Engineer: A tryptophan on one of the target's helices sits at the centre of this site. The target is the nucleotidyl transferase AbiEii toxin, from a Streptomyces type IV toxin-antitoxin system, and the binder is an antibody Fv.

Target sequence, possibly a single domain: MNLTDLHRRLLADVLTVGGPYPLVLTGGYAVQAHGLVDRLSQDLDVATENPERMENIAATVRTGLVLSLEDVVGTKVRALADRGLARDLIDVRAAADRWSHAELETLGRRHARDTFDLDDLQARLTSIDWIDDAEFAAYGLDEESTAELRRWAQSWADDITERLHELEVDDDI

Starting Fv: VH: EVQLVESGGGLVQPGGSLRLSCAASGFTSDDDHMHWVRQAPGKGLEWVASISPKYGSTYYADSVKGRFTISADTSKNTAYLQMNSLRAEDTAVYYCARTDWDLIPALAYWGQGTLVTVSS VL: DIQMTQSPSSLSASVGDRVTITCRASQSIGVLLAWYQQKPGKAPKLLIYSVSRLQSGVPSRFSGSRSGTDFTLTISSLQPEDFATYYCQQSRNKLLTFGQGTKVEIK

Modelled complex:
Amino acid sequence: MNLTDLHRRLLADVLTVGGPYPLVLTGGYAVQAHGLVDRLSQDLDVATENPERMENIAATVRTGLVLSLEDVVGTKVRALADRGLARDLIDVRAAADRWSHAELETLGRRHARDTFDLDDLQARLTSIDWIDDAEFAAYGLDEESTAELRRWAQSWADDITERLHELEVDDDI
Amino acid sequence: EVQLVESGGGLVQPGGSLRLSCAASGFTSDDDHMHWVRQAPGKGLEWVASISPKYGSTYYADSVKGRFTISADTSKNTAYLQMNSLRAEDTAVYYCARTDWDLIPALAYWGQGTLVTVSS
Amino acid sequence: DIQMTQSPSSLSASVGDRVTITCRASQSIGVLLAWYQQKPGKAPKLLIYSVSRLQSGVPSRFSGSRSGTDFTLTISSLQPEDFATYYCQQSRNKLLTFGQGTKVEIK
């Protein structure tokens, strides 16, 4: 793999990792991905003849792109737990096709300066019933998408409730 | 500095009407819901009605549905409770309250209340 | 409708006592449960939100807990200013409901 092939692969990887997500979610990713590619492009100016080393560099970059997207998703999960706004629900829902409930919680925990509390996340997910359909409609969600978002949030809240209840079993009489 | 001030209470005959007002000040957002909660003499708290001022959605307790109407004027930061067909059991102190969304919809702010007496 | 059943309706206690008040929801409300304190002639005051989170300015002797649909307010060492009526309230949905209240009186 030559330098031109590596740059083409890096661009394809940026688009593949970040491409399916809404612009507001991927904005922070795009900045981080650009910075990562620039740093590694400077290293590649030292030209290497070893194809195995070029493959190792490509694998390292792809790992870094995935971690950059995970950092953005984790930031969005933290915002959902801290604020619980309609935008926060919409943004995290966009990531839910790739990450499970537990994976999203783990990503949010990595971005907590303070203790990330599942009780806070559960409360915000359950609080979706306080957000009017009109507020989701202002973000362009139709009735079906809004109903799906509400089912998604409640399903996650129920999952958290079941897991917290199981942790409390030894305390029950 | 956050304040809620109720007004419009008084004495009214059964079947009569009153309009309560709740003036809000010191709030920087209209995303929070406004609520009316009443307390009959010597009794507990009873939720009456709520409104989302930004979107106008309204909710009522069964005991007042069809008789009371909650509304808001966002330009004045004021919520209203129009009470029609009043009954003796509507006698209570009426509190205005507001959620603080940072507190995961708890009623963080309360006014001092206005007394409504429904008596022949 | 979500019904909140609060107990006891009243209790007598001495300064320094540990006081426990319970509230049961008729269905799951998650952690969307608040506690209020009300003194005679005054508006209610928020003490605790989301089961266990203390409102700013509330002393640490107040605590809240949950087991399933059973919720508990605890005052670890009762003080003279704590003699009041306490209410739980669910905010799981916009049809809010309060418990019946618990009056805490000086023994």

What surrounds that tryptophan?

Analyst: Every structure here is computed, and each verdict on binding is a prediction from a modelled interface, not a measurement. Numbering runs sequentially along each chain; H: and L: mark the antibody's heavy and light chains, and unprefixed residues are the target's. Both chains close around Trp130. On one side lies a helical stretch with Asp120, Ala123, Arg124 and Ser127, and on the other are the acidic Asp132 and Glu135.

Engineer: L:Asn93 in CDR-L3 only grazes Trp130. What does L:N93M do?

Analyst: The modelled interface is essentially unchanged. Methionine brushes Asp129 instead, and L:Val31 picks up Gln122. Neither side chain engages the target much, so the starting design stays.

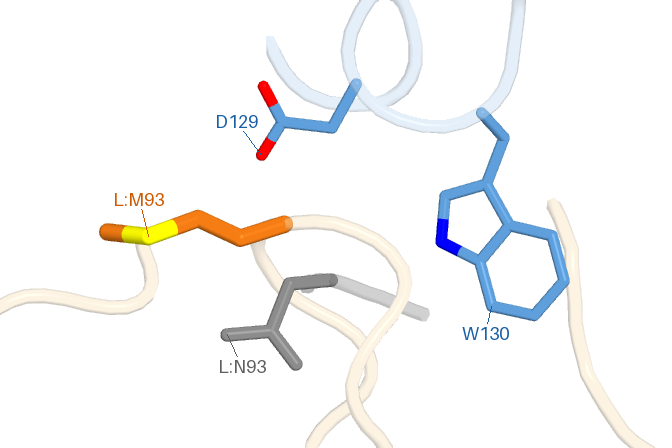
L:N93M near Asp129 and Trp130, with the old side chain gray, the new one orange and target residues blue. In every panel, a dashed line is a polar contact in that particular model; the description keeps to bonds found in a majority of the models.

Engineer: L:Gly30 in CDR-L1 has no stable contact. What about L:G30V?

Analyst: The modelled interface holds level, so glycine stays. Valine reaches Gln122 and Thr126, but L:Arg92 loses its packing against Thr126, which may cancel the gain.

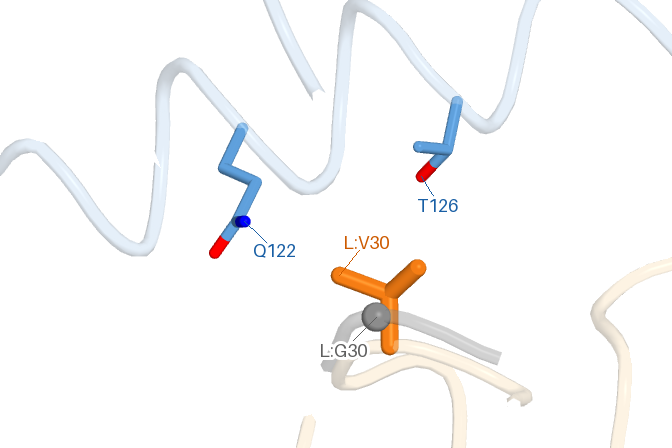
L:G30V beside Gln122 and Thr126.

Engineer: H:Ile104 in CDR-H3 rests against Ala123 and Arg124. How does H:I104F fare?

Analyst: The modelled interface improves, making this mutant the best design so far. Phenylalanine keeps those contacts and extends to Asp120, although H:Pro105 slips off Ser127. The broad ring probably covers more of the helix, where the small Ala123 leaves room.

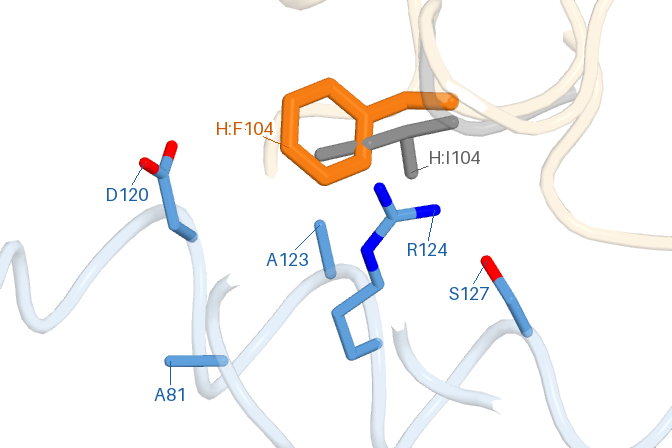
H:I104F with Asp120, Ala123, Arg124 and Ser127.

Engineer: H:Pro105 and L:Leu96 touch Trp130, while L:Leu32 meets Ala123 and Thr126. What happens with H:P105G + L:L32M + L:L96M?

Analyst: The modelled interface deteriorates, and all three are dropped. The methionines keep the leucines' partners, but glycine loses Trp130. Less cover for the tryptophan and a looser loop could explain it, though the methionines may share the blame.

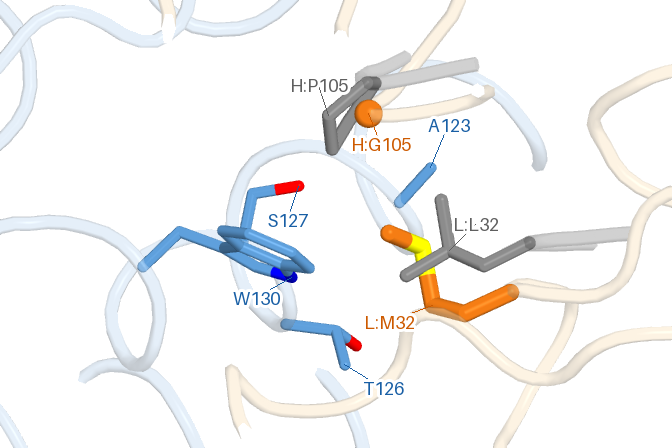
L:L32M and H:P105G with Ala123, Thr126, Ser127 and Trp130.

Engineer: H:Asp102 has only a glancing contact with Arg124. And H:D102E?

Analyst: It makes no real difference to the modelled interface, and aspartate stays. The longer acid still just skims Arg124, with no salt bridge. L:Lys94 gains a hydrogen bond to the Trp130 backbone, without evident benefit.

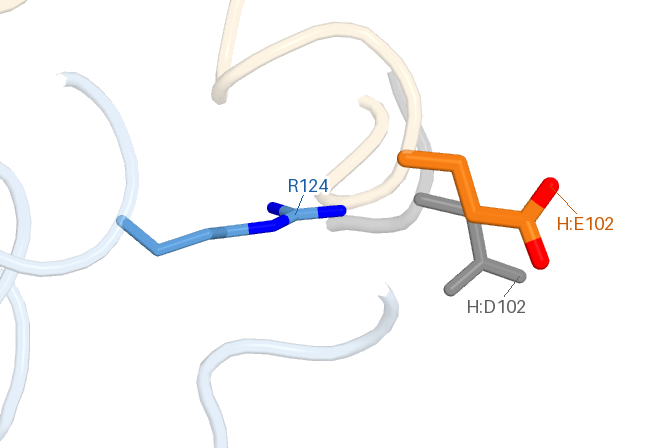
H:D102E next to Arg124.

Engineer: H:Ser57 in CDR-H2 hydrogen-bonds to Asp132. What comes of H:S57G?

Analyst: The modelled interface stays about the same, so serine remains. Glycine gives up the bond, while L:Lys94 again finds the Trp130 backbone. Asp132 has other partners, which may make this one dispensable.

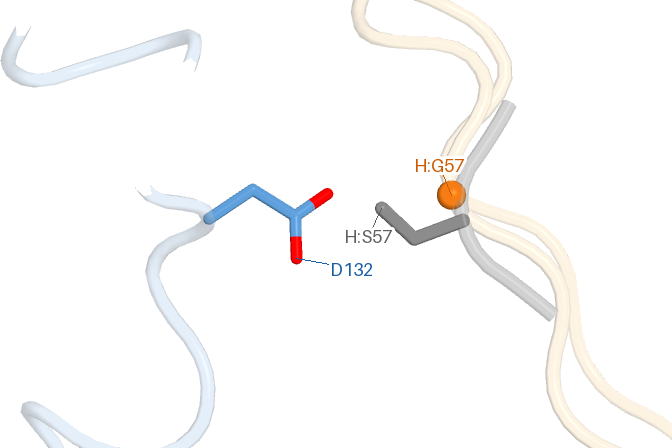
H:S57G next to Asp132.

Engineer: Back at H:Pro105, which lies against Trp130, what does H:P105Q do?

Analyst: With this change the modelled interface improves, and it joins H:Phe104 in the best design so far. Glutamine keeps the Trp130 contact and hydrogen-bonds to Ser127. Its methylenes can cover the ring while its amide offers a polar partner that proline lacks, which likely explains the gain.

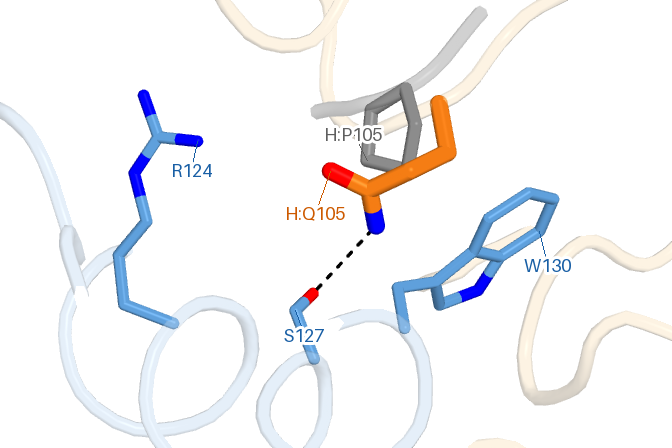
H:P105Q with Arg124, Ser127 and Trp130.

Engineer: H:Ser52 hydrogen-bonds to Asp132. H:Tyr55 lies over Asp132, Ala134 and Glu135, hydrogen-bonding to the last, and H:Phe104 covers Asp120, Ala123 and Arg124. What about H:S52T + H:Y55G + H:F104G?

Analyst: Here the modelled interface deteriorates, so the mutant is set aside. Threonine hardly reaches Asp132, neither glycine holds a contact, and H:Gln105 loses its bond to Ser127. New contacts, including a salt bridge from H:Asp102 to Arg124, do not compensate. Removing both rings is the likely cost, but the changes cannot be separated.

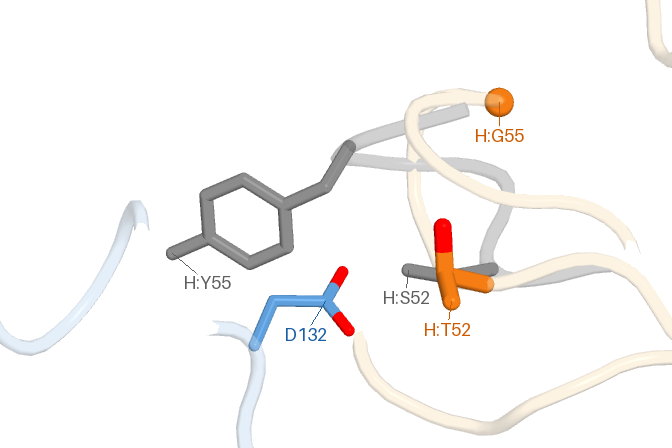
H:Y55G and H:S52T near Asp132, with the old binder laid onto the new pose.

Engineer: L:Arg92 touches Thr126, forms a salt bridge with Asp129 and hydrogen-bonds to Gln154. Suppose it changes along with those same two rings, in H:Y55I + H:F104M + L:R92M?

Analyst: The modelled interface deteriorates, and nothing carries forward. H:Met104 keeps the ring's partners, and H:Ile55 still meets Ala134 and Glu135 but without the hydrogen bond. L:Met92 keeps Thr126 and bonds to Trp130 through its backbone, yet loses Asp129 and Gln154. The H:Gln105 bond also goes, and H:Asp31 comes close to the like-charged Glu135. Greasy side chains seem unable to replace the polar contacts collectively lost.

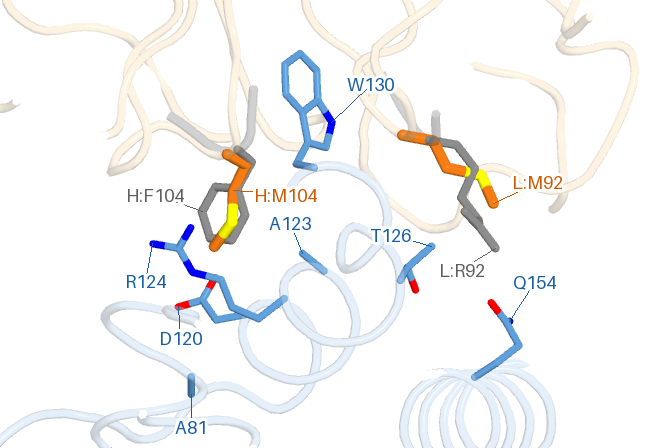
H:F104M and L:R92M with Asp120, Ala123, Arg124, Thr126, Trp130 and Gln154.

Engineer: With H:Tyr55 on the acidic patch, H:Phe104 on the helix and L:Leu32 against Ala123 and Thr126, how does H:Y55D + H:F104Q + L:L32F fare?

Analyst: The modelled interface deteriorates sharply, and the mutant is discarded. H:Asp55 puts negative charge beside Asp132, H:Gln104 only skims the helix, and H:Gln105 loses its bond. L:Phe32 adds Ser127, and salt bridges form from H:Lys54 to Glu135 and H:Asp102 to Arg124. Repulsion and lost packing plausibly outweigh these, though no change is isolated.

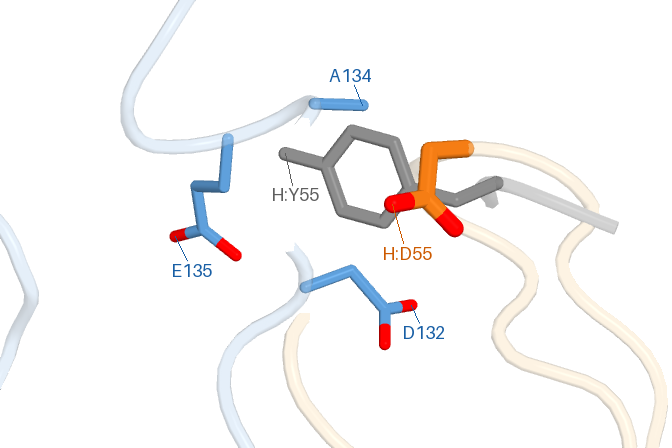
H:Y55D with Asp132, Ala134 and Glu135.

Engineer: L:Asn93 still just brushes Trp130. What does L:N93S give?

Analyst: There is little movement in the modelled interface, so asparagine stays. Serine grazes Asp129 and Trp130, while L:Lys94 trades its Asp132 salt bridge for contact with Asp129. As with methionine, the position looks tolerant.

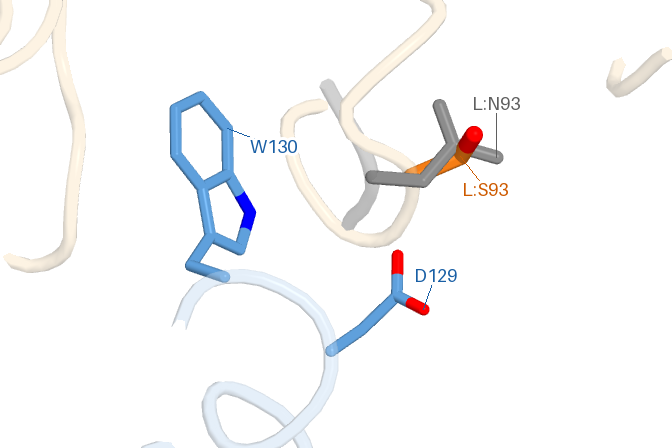
L:N93S near Asp129 and Trp130.

Engineer: And H:S57K, replacing the serine that bonds to Asp132?

Analyst: The modelled interface is comparable, and serine is retained. Lysine lies against Asp132 without forming a salt bridge. An opposite charge nearby apparently is not enough.

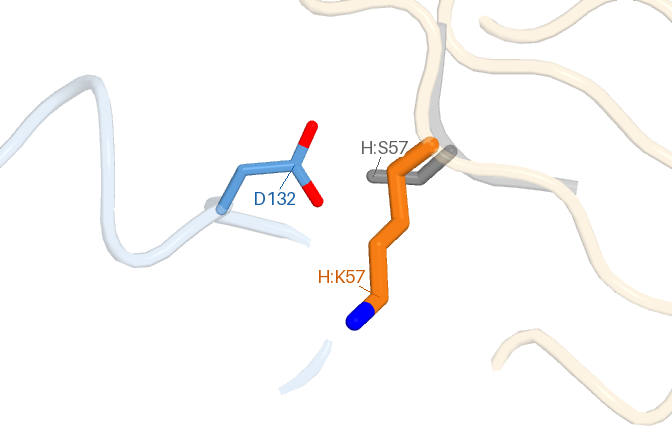
H:S57K next to Asp132.

Engineer: H:Trp101 in CDR-H3 nestles against Ser127, Trp130 and Ile131. It hydrogen-bonds to the Arg83 backbone and, through its own backbone, to Arg124. What happens with H:W101D?

Analyst: The modelled interface deteriorates by a wide margin, so tryptophan stays. Aspartate keeps the backbone bond and adds a salt bridge to Arg124, but the ring's packing and the Arg83 bond vanish, as does the H:Gln105 bond. A small charged group probably suits this partly hydrophobic space poorly.

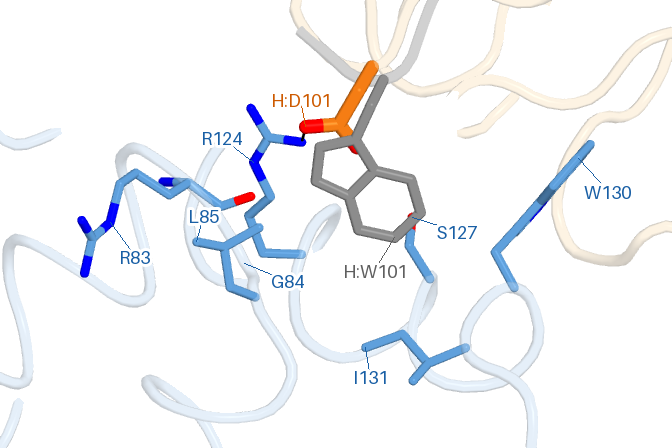
H:W101D with Arg83, Arg124, Ser127, Trp130 and Ile131.

Engineer: What about an uncharged replacement for that same ring, H:W101T?

Analyst: Again the modelled interface deteriorates, though less severely, and the change is dropped. Only the backbone bond to Arg124 survives. Both replacements suggest that the indole's bulk and hydrogen bond matter, with aspartate perhaps paying extra for burying charge.

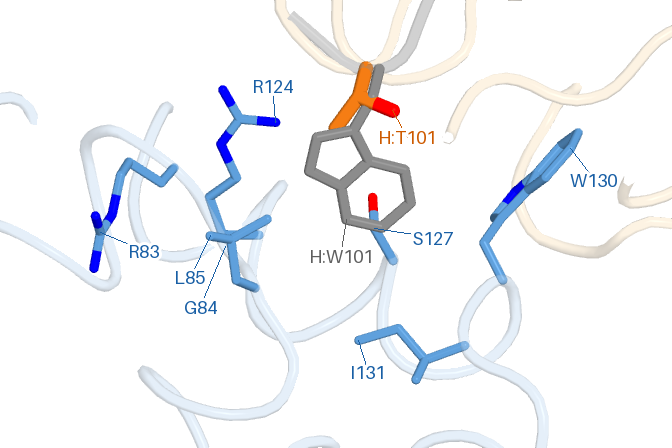
H:W101T with Arg83, Arg124, Ser127, Trp130 and Ile131.

Engineer: H:Asp31 in CDR-H1 has no lasting contact, H:Ser52 bonds to Asp132, and L:Gly30 now grazes Gln122. What does H:D31K + H:S52N + L:G30Y do?

Analyst: The modelled interface improves, and all three enter the best design so far. H:Lys31 reaches Leu85, H:Asn52 keeps the Asp132 bond, and L:Tyr30 covers Gln122 and Thr126. Framework residue L:Arg66 gains a salt bridge to Asp119 and L:Arg92 bonds to the Thr126 backbone, while L:Val31 loses Ala123 and L:Leu32 loses Thr126. Wider coverage and less negative charge may help, but no single change can take credit. Valine reached the same residues as L:Tyr30 without a gain.

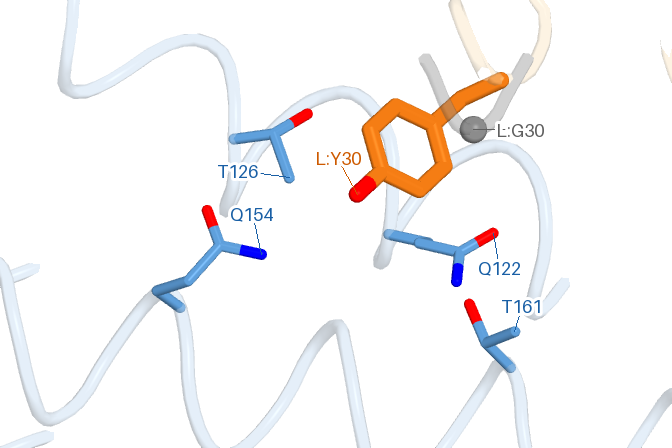
L:G30Y with Gln122, Thr126, Gln154 and Thr161.

Engineer: H:Tyr59 in CDR-H2 also hydrogen-bonds to Asp132. What about H:Y59F?

Analyst: The modelled interface is much as before, so tyrosine stays. Without the hydroxyl, the ring has no persistent target contact. As at H:Ser57, one bond to Asp132 appears expendable.

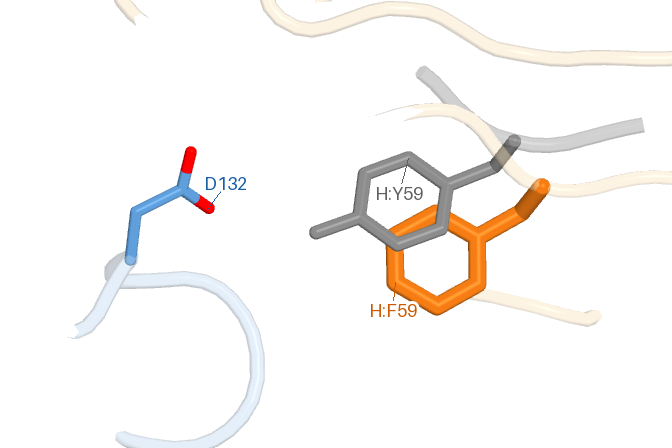
H:Y59F near Asp132.

Engineer: Which design comes out best overall?

Analyst: It carries H:D31K + H:S52N + H:I104F + H:P105Q + L:G30Y. Its modelled interface is greatly improved over the start and is predicted with confidence.

Final Fv: VH: EVQLVESGGGLVQPGGSLRLSCAASGFTSDKDHMHWVRQAPGKGLEWVASINPKYGSTYYADSVKGRFTISADTSKNTAYLQMNSLRAEDTAVYYCARTDWDLFQALAYWGQGTLVTVSS VL: DIQMTQSPSSLSASVGDRVTITCRASQSIYVLLAWYQQKPGKAPKLLIYSVSRLQSGVPSRFSGSRSGTDFTLTISSLQPEDFATYYCQQSRNKLLTFGQGTKVEIK

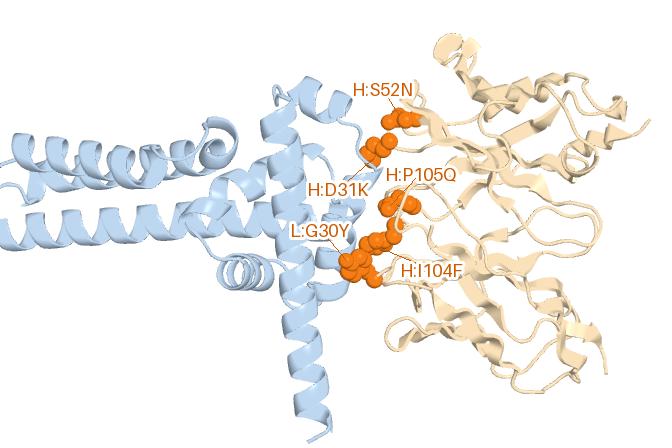
The whole final complex, with the target pale blue, the binder pale orange and side chains that differ from the start as orange spheres.

Engineer: So what does this target want from a binder?

Analyst: The predictions favor enclosing Trp130, here with H:His33, H:His35, H:Thr99, L:Lys94, L:Leu96 and CDR-H3's larger side chains. The clearest preferences are tryptophan at H:101, an aromatic ring at H:104 over Ala123 and Arg124, and glutamine at H:105 to cover Trp130 while bonding to Ser127.

With evidence only from combined changes, they also favor keeping H:Tyr55 over the acidic patch and L:Arg92 against Asp129, and adding H:Lys31, H:Asn52 and L:Tyr30 as a set. H:57, H:59, H:102 and L:93 tolerate the replacements tried.

The predictions argue against shrinking the central rings, placing an acid beside Asp132, or trading close packing for a salt bridge.